A binder for this site on a BON domain-containing protein from Betaproteobacteria faces a mixed surface. Aromatic rings and other nonpolar groups lie among glutamines, histidines and backbone atoms that give up hydrogen bonds to water when covered. The problem is to bury the first kind without stranding the second.

Target sequence: MKMQLHALPFDSQIRVLKAVDDQIITAKIQTALVQHESMQHAFIHVQTFAGGVELTGWVSKAAQKQLAVALAADIQGVSYVVNNLSVRG

Starting binder: SDEEFRELAEEILGFLAEVAEERPEFADYYEAAEELAEEYLDEGSVVRPVQYALAQLSNVKYKAGDDEEIEAAFNYYEDRFRELVDERLR

The two are predicted to dock like this:
Amino acid sequence: MKMQLHALPFDSQIRVLKAVDDQIITAKIQTALVQHESMQHAFIHVQTFAGGVELTGWVSKAAQKQLAVALAADIQGVSYVVNNLSVRG
Amino acid sequence: SDEEFRELAEEILGFLAEVAEERPEFADYYEAAEELAEEYLDEGSVVRPVQYALAQLSNVKYKAGDDEEIEAAFNYYEDRFRELVDERLR
């Protein structure tokens, strides 16, 4: 969160930091989910708002639901995770 | 089959490229998906390119708002991915 923030007024810098935080959290969670060997054969949609994360979509095994929540909760800035995943197959 | 997953990834990347061309604010999503696909062109990684490309299309869908073409494309590709996974795990 250090790119162009110094070019903005202080209050605007704070608003930009908060908005980019949600986007960065989403991207980090998506990357962690795709790269984890045990998360194959699933599709998880990630939405982040003010540090709260909602997971929707589907997994192939019940254990993947718990792993997805753990991976999301480990990302810095995540305050809580809402697990709305369903199990397929 | 691995070929079907690869073809799906290529189709999603093609759609993302078209969106990025018309709306340059989405170019980063296409570039991220393409970069990951290049990393996983090795054997045995045909599923992850699809997963990541579909995730980037989901981000584009969310950012674009009520774009019917983008939403229809996402639903179509997500359904095809789900079907291929079901076949592999059958």

All structures and binding effects here are computed estimates, which only experiments could confirm. The binder meets the target mainly through its third and fourth helices. Each variant is built on the incumbent, the best design so far, and compared with it. Replacements are always in the binder.

## Position 59

What does N59T do in helix 3?

Prediction: The variant ranks higher and becomes the incumbent. Threonine keeps the hydrogen bond that asparagine makes to target Q30, while binder S58 gains packing against target F43 and H45. The helix may settle closer around this compact polar residue.

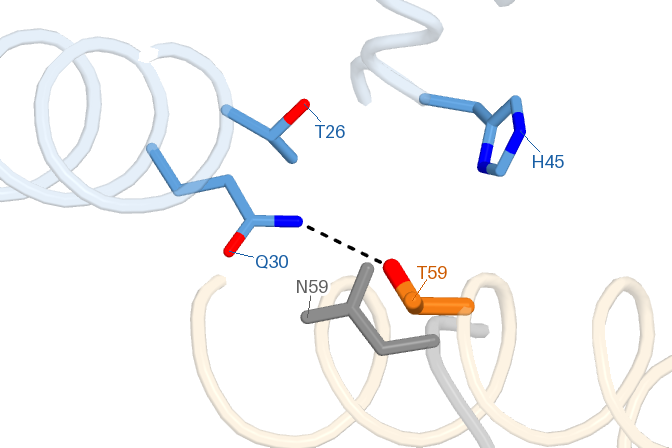
N59T near target T26, Q30 and H45, with the old side chain gray, the new one orange and target residues blue. Throughout, dashed lines are the polar contacts of just the one model drawn; the discussion ignores those that don't recur across predictions.

## Position 55

How does A55V fare in the same helix?

Prediction: It ranks far lower, with no reliable binding arrangement. The alanine only grazes target Q30, F43 and I44, but light contact need not mean spare room. Valine's two extra methyl groups probably crowd the interface.

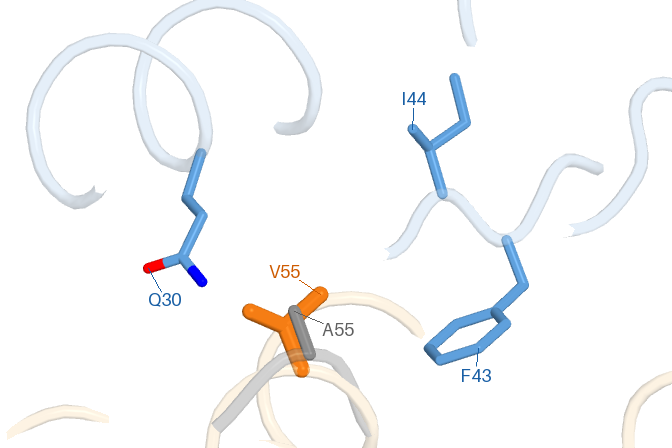
A55V beside target Q30, F43 and I44.

## Positions 54, 56 and 85

What follows from L54T+Q56H+V85S?

Prediction: Modelled binding is much worse, and the placement becomes uncertain. In the incumbent, L54 rests on target F43, Q56 hydrogen-bonds to target Q30, and V85 touches target H41, W58 and R88. Making two nonpolar contacts smaller and more polar could explain this, though no single replacement can be blamed.

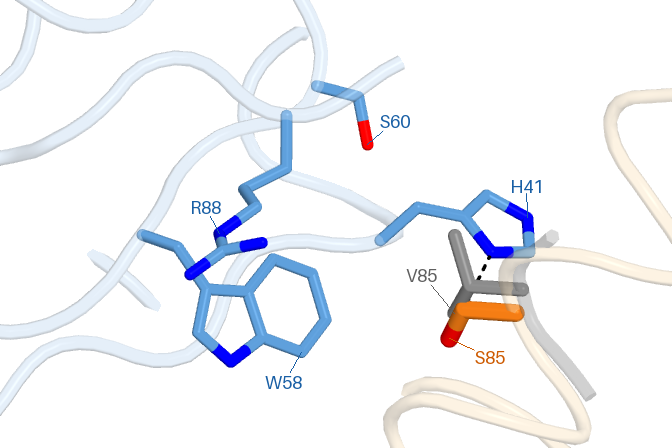
V85S with target H41, W58, S60 and R88.

## Positions 52, 54 and 88

What about Y52M+L54W+R88V?

Prediction: This combination falls far below the incumbent and yields no trustworthy complex. It alters Y52 against target Q30 and V34, L54 against target F43, and binder R88 against target H41. Tryptophan may be too bulky, or the other two may cover too little; their effects cannot be separated.

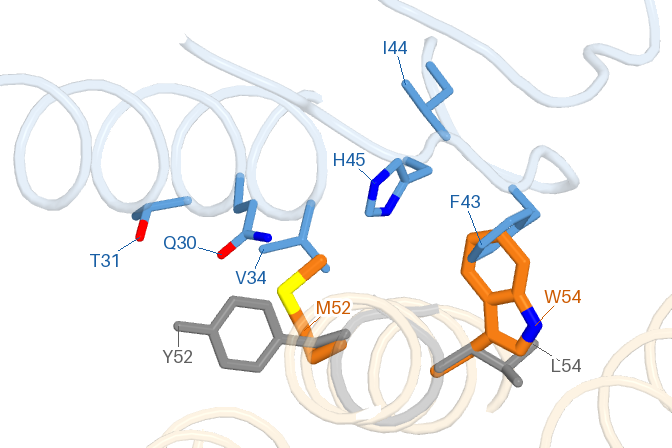
Y52M+L54W laid onto the earlier pose, with target Q30, T31, V34, F43, I44 and H45.

## Positions 50, 51 and 82

What is the effect of V50A+Q51N+R82A?

Prediction: The variant ranks higher, and all three replacements carry forward. Q51 hydrogen-bonds to the target backbone at M39 and A42, whereas the shorter N51 bonds at Q40 and A42. Position 50 has no consistent target contact either way, and A82 touches target W58 as the arginine does.

Nearby, binder V47 shifts from target H41 to Q40, and binder R48 gains packing on Q40 and a hydrogen bond to the target's Q35 backbone. Binder V85 loses contact with target R88. A closer fit along this backbone is plausible, but the credit belongs to the set.

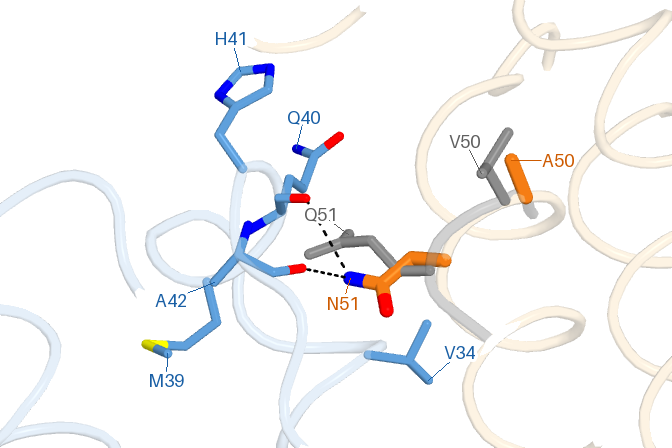
Q51N+V50A near target V34, M39, Q40, H41 and A42.

## Position 51

How does N51D compare?

Prediction: It is expected to bind much worse, with no dependable placement. Asparagine's amide can both donate and accept hydrogen bonds at the backbone of target Q40 and A42. Aspartate is similar in shape but normally cannot donate, and its charge is probably costly to bury.

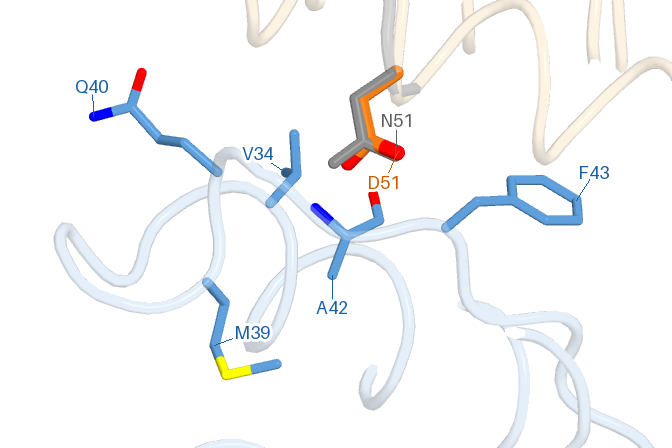
N51D laid onto the earlier pose, with target V34, M39, Q40, A42 and F43.

## Position 81

What happens with F81I in helix 4?

Prediction: The ranking drops sharply, and the complex is no longer well defined. F81 lies against target F43 and W58. Isoleucine is also hydrophobic, but its smaller, branched shape probably cannot match a flat ring against these aromatics.

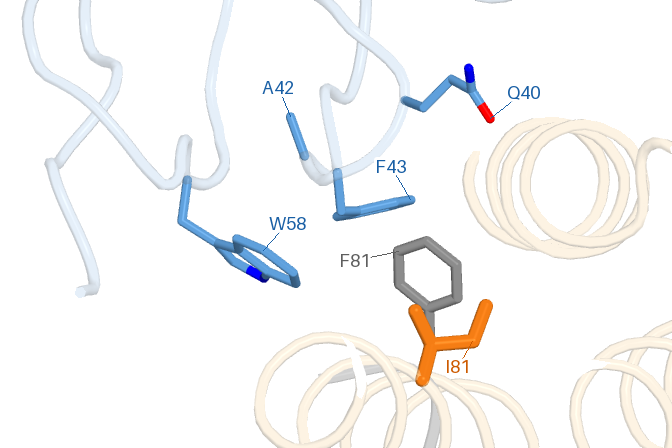
F81I laid onto the earlier pose, with target Q40, A42, F43 and W58.

## Position 81, unbranched

And F81M?

Prediction: This also ranks far lower, without a credible bound arrangement. Methionine is flexible and unbranched, so branching alone cannot explain both results. They suggest that target F43 and W58 favor the broad aromatic face of F81.

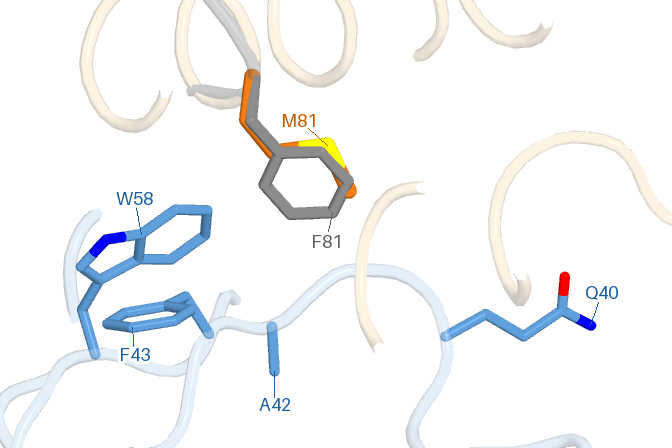
F81M laid onto the earlier pose, with target Q40, A42, F43 and W58.

## Position 85

What does V85F do?

Prediction: Computed binding is far worse, and the binder's position is unresolved. Valine fits against target H41 and W58, where a phenyl ring probably lacks room. Aromatic neighbors do not guarantee space for another ring.

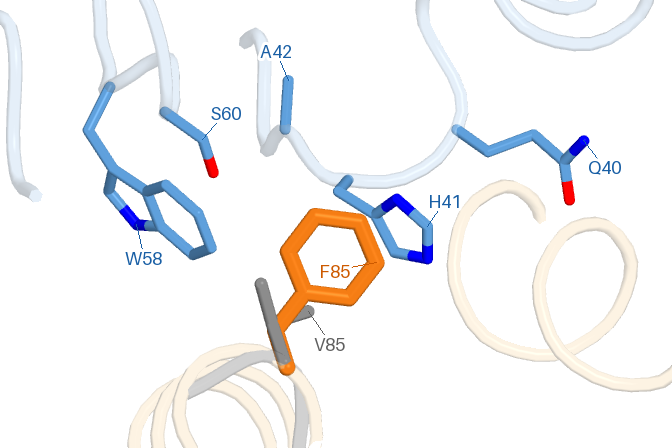
V85F laid onto the earlier pose, with target Q40, H41, A42, W58 and S60.

## Position 82

How does A82K fare?

Prediction: It ranks far lower, with no convincing placement. A82 touches target W58, but earlier designs hold arginine here, so neither length nor positive charge is an obvious cause. The contacts leave this result unexplained.

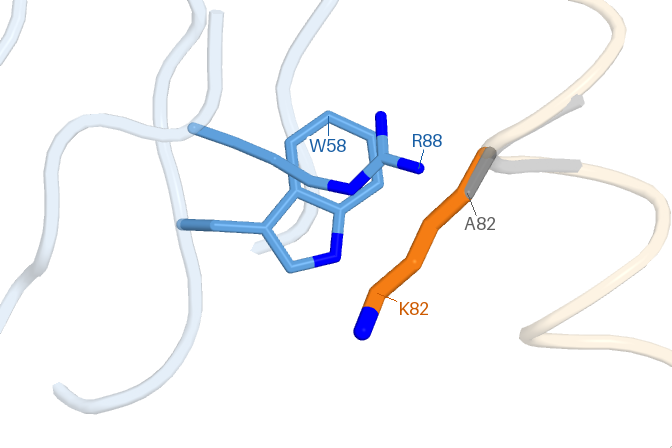
A82K laid onto the earlier pose, with target W58 and R88.

## Position 78

What comes of E78D?

Prediction: The variant is predicted to bind much worse, and its orientation is uncertain. E78 hydrogen-bonds to target W58, presumably at the ring NH. Aspartate keeps the charge but is one carbon shorter, and may not reach.

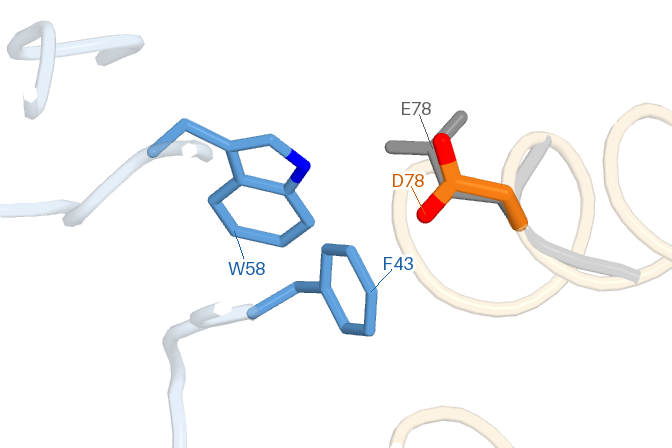
E78D laid onto the earlier pose, with target F43 and W58.

## Position 58

What about S58Q in helix 3?

Prediction: It lands far below the incumbent, with no reliable fit. Binder S58 sits against target F43 and H45 and hydrogen-bonds to the histidine. Glutamine can form hydrogen bonds too, but is probably too long for this gap.

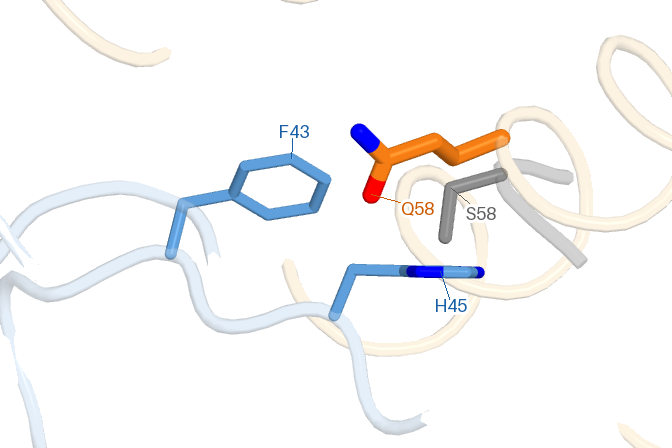
S58Q beside target F43 and H45.

## Position 52

What does Y52F change?

Prediction: The ranking is essentially unchanged, and the incumbent keeps Y52. Both rings lie against target Q30 and V34, suggesting that the tyrosine hydroxyl adds little.

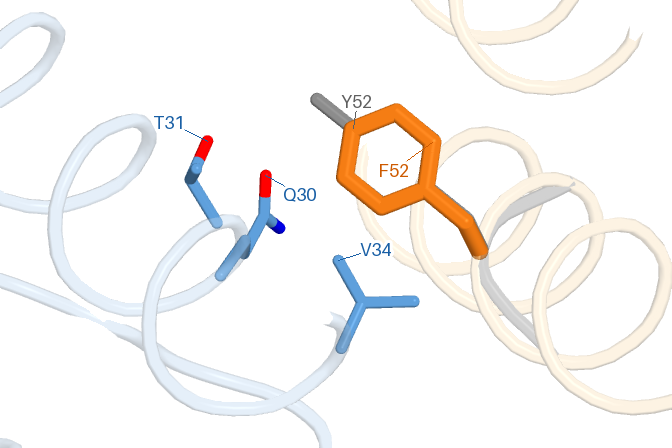
Y52F beside target Q30, T31 and V34.

## Position 89

How does L89N do at the end of helix 4?

Prediction: It ranks far lower. Leucine's packing on target H41 gives way to hydrogen bonds with target H41 and S60, and binder L36 loses contact with target V34. The new bonds may merely replace bonds to water, leaving the lost nonpolar contact unpaid for.

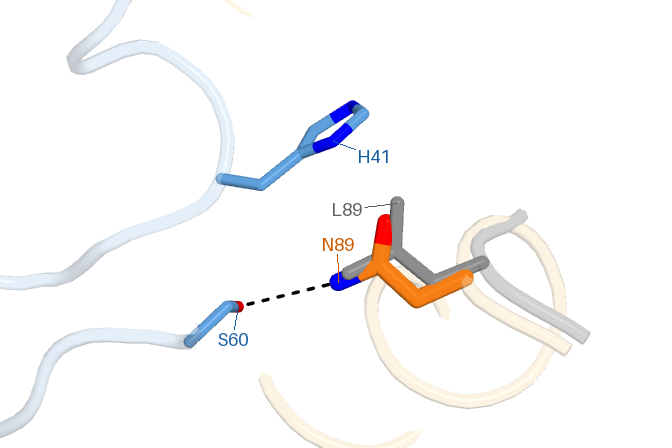
L89N with target H41 and S60.

## Position 54

What is the effect of L54E?

Prediction: Much worse binding is expected, and no clear complex emerges. Glutamate puts a charge where leucine covers target F43, probably a poor trade. Changed alone here, position 54 supports the suspicion raised by the threonine and tryptophan variants: it seems to need a medium-sized nonpolar residue.

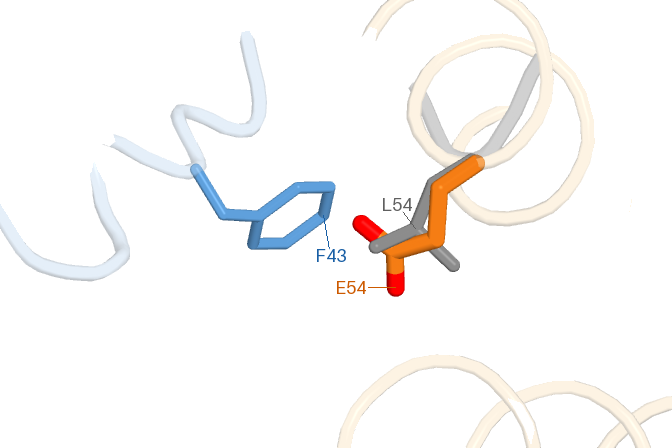
L54E laid onto the earlier pose, with target F43.

## Position 36

What does L36I do in helix 2?

Prediction: It ranks higher and becomes the incumbent. Both isomers touch target V34. Binder V47 regains target H41, while binder R48 exchanges packing on target V34 and Q40 for E37. The different branching may nudge neighboring side chains, though the contacts do not establish why this helps.

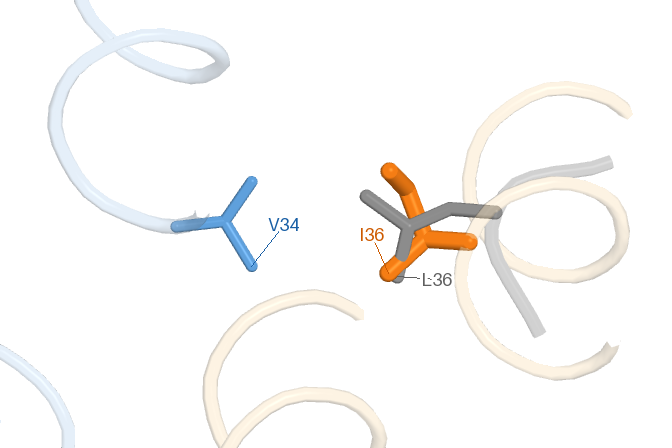
L36I beside target V34.

## What the target wants

The best design carries L36I+V50A+Q51N+N59T+R82A. It ranks far above the start, and its predicted interface is confident.

Final binder: SDEEFRELAEEILGFLAEVAEERPEFADYYEAAEEIAEEYLDEGSVVRPANYALAQLSTVKYKAGDDEEIEAAFNYYEDRFAELVDERLR

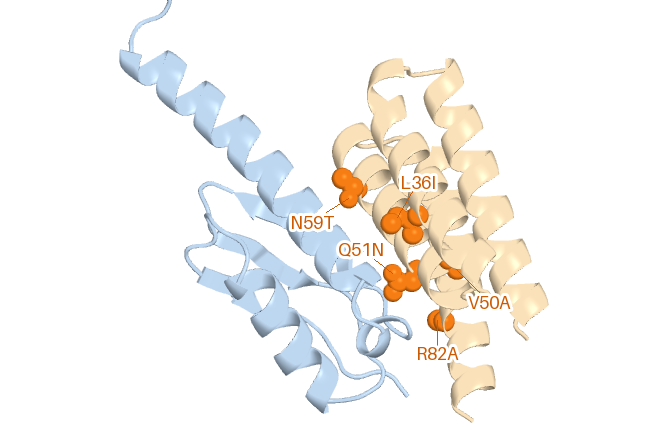
The whole final complex, with the target pale blue, the binder pale orange and side chains that differ from the start as orange spheres.

The predictions favor closely sized nonpolar residues around target H41, F43 and W58: binder L54, an aromatic F81, a compact V85 and L89. Against target V34, they favor isoleucine over leucine at binder position 36 and accept tyrosine or phenylalanine at 52.

They also favor polar groups with suitable reach: a neutral amide at binder 51 for the target's M39, Q40 and A42 backbone, S58 for target H45, T59 for target Q30, and E78 for target W58. Binder D86 retains a salt bridge to target R88, though its value is untested.

The computed outcomes argue against extra bulk at binder positions 55, 58 and 85, negative charge at 51 or 54, a shorter acid at 78, lysine at 82, and giving up the ring at 81 or the nonpolar contact at 89.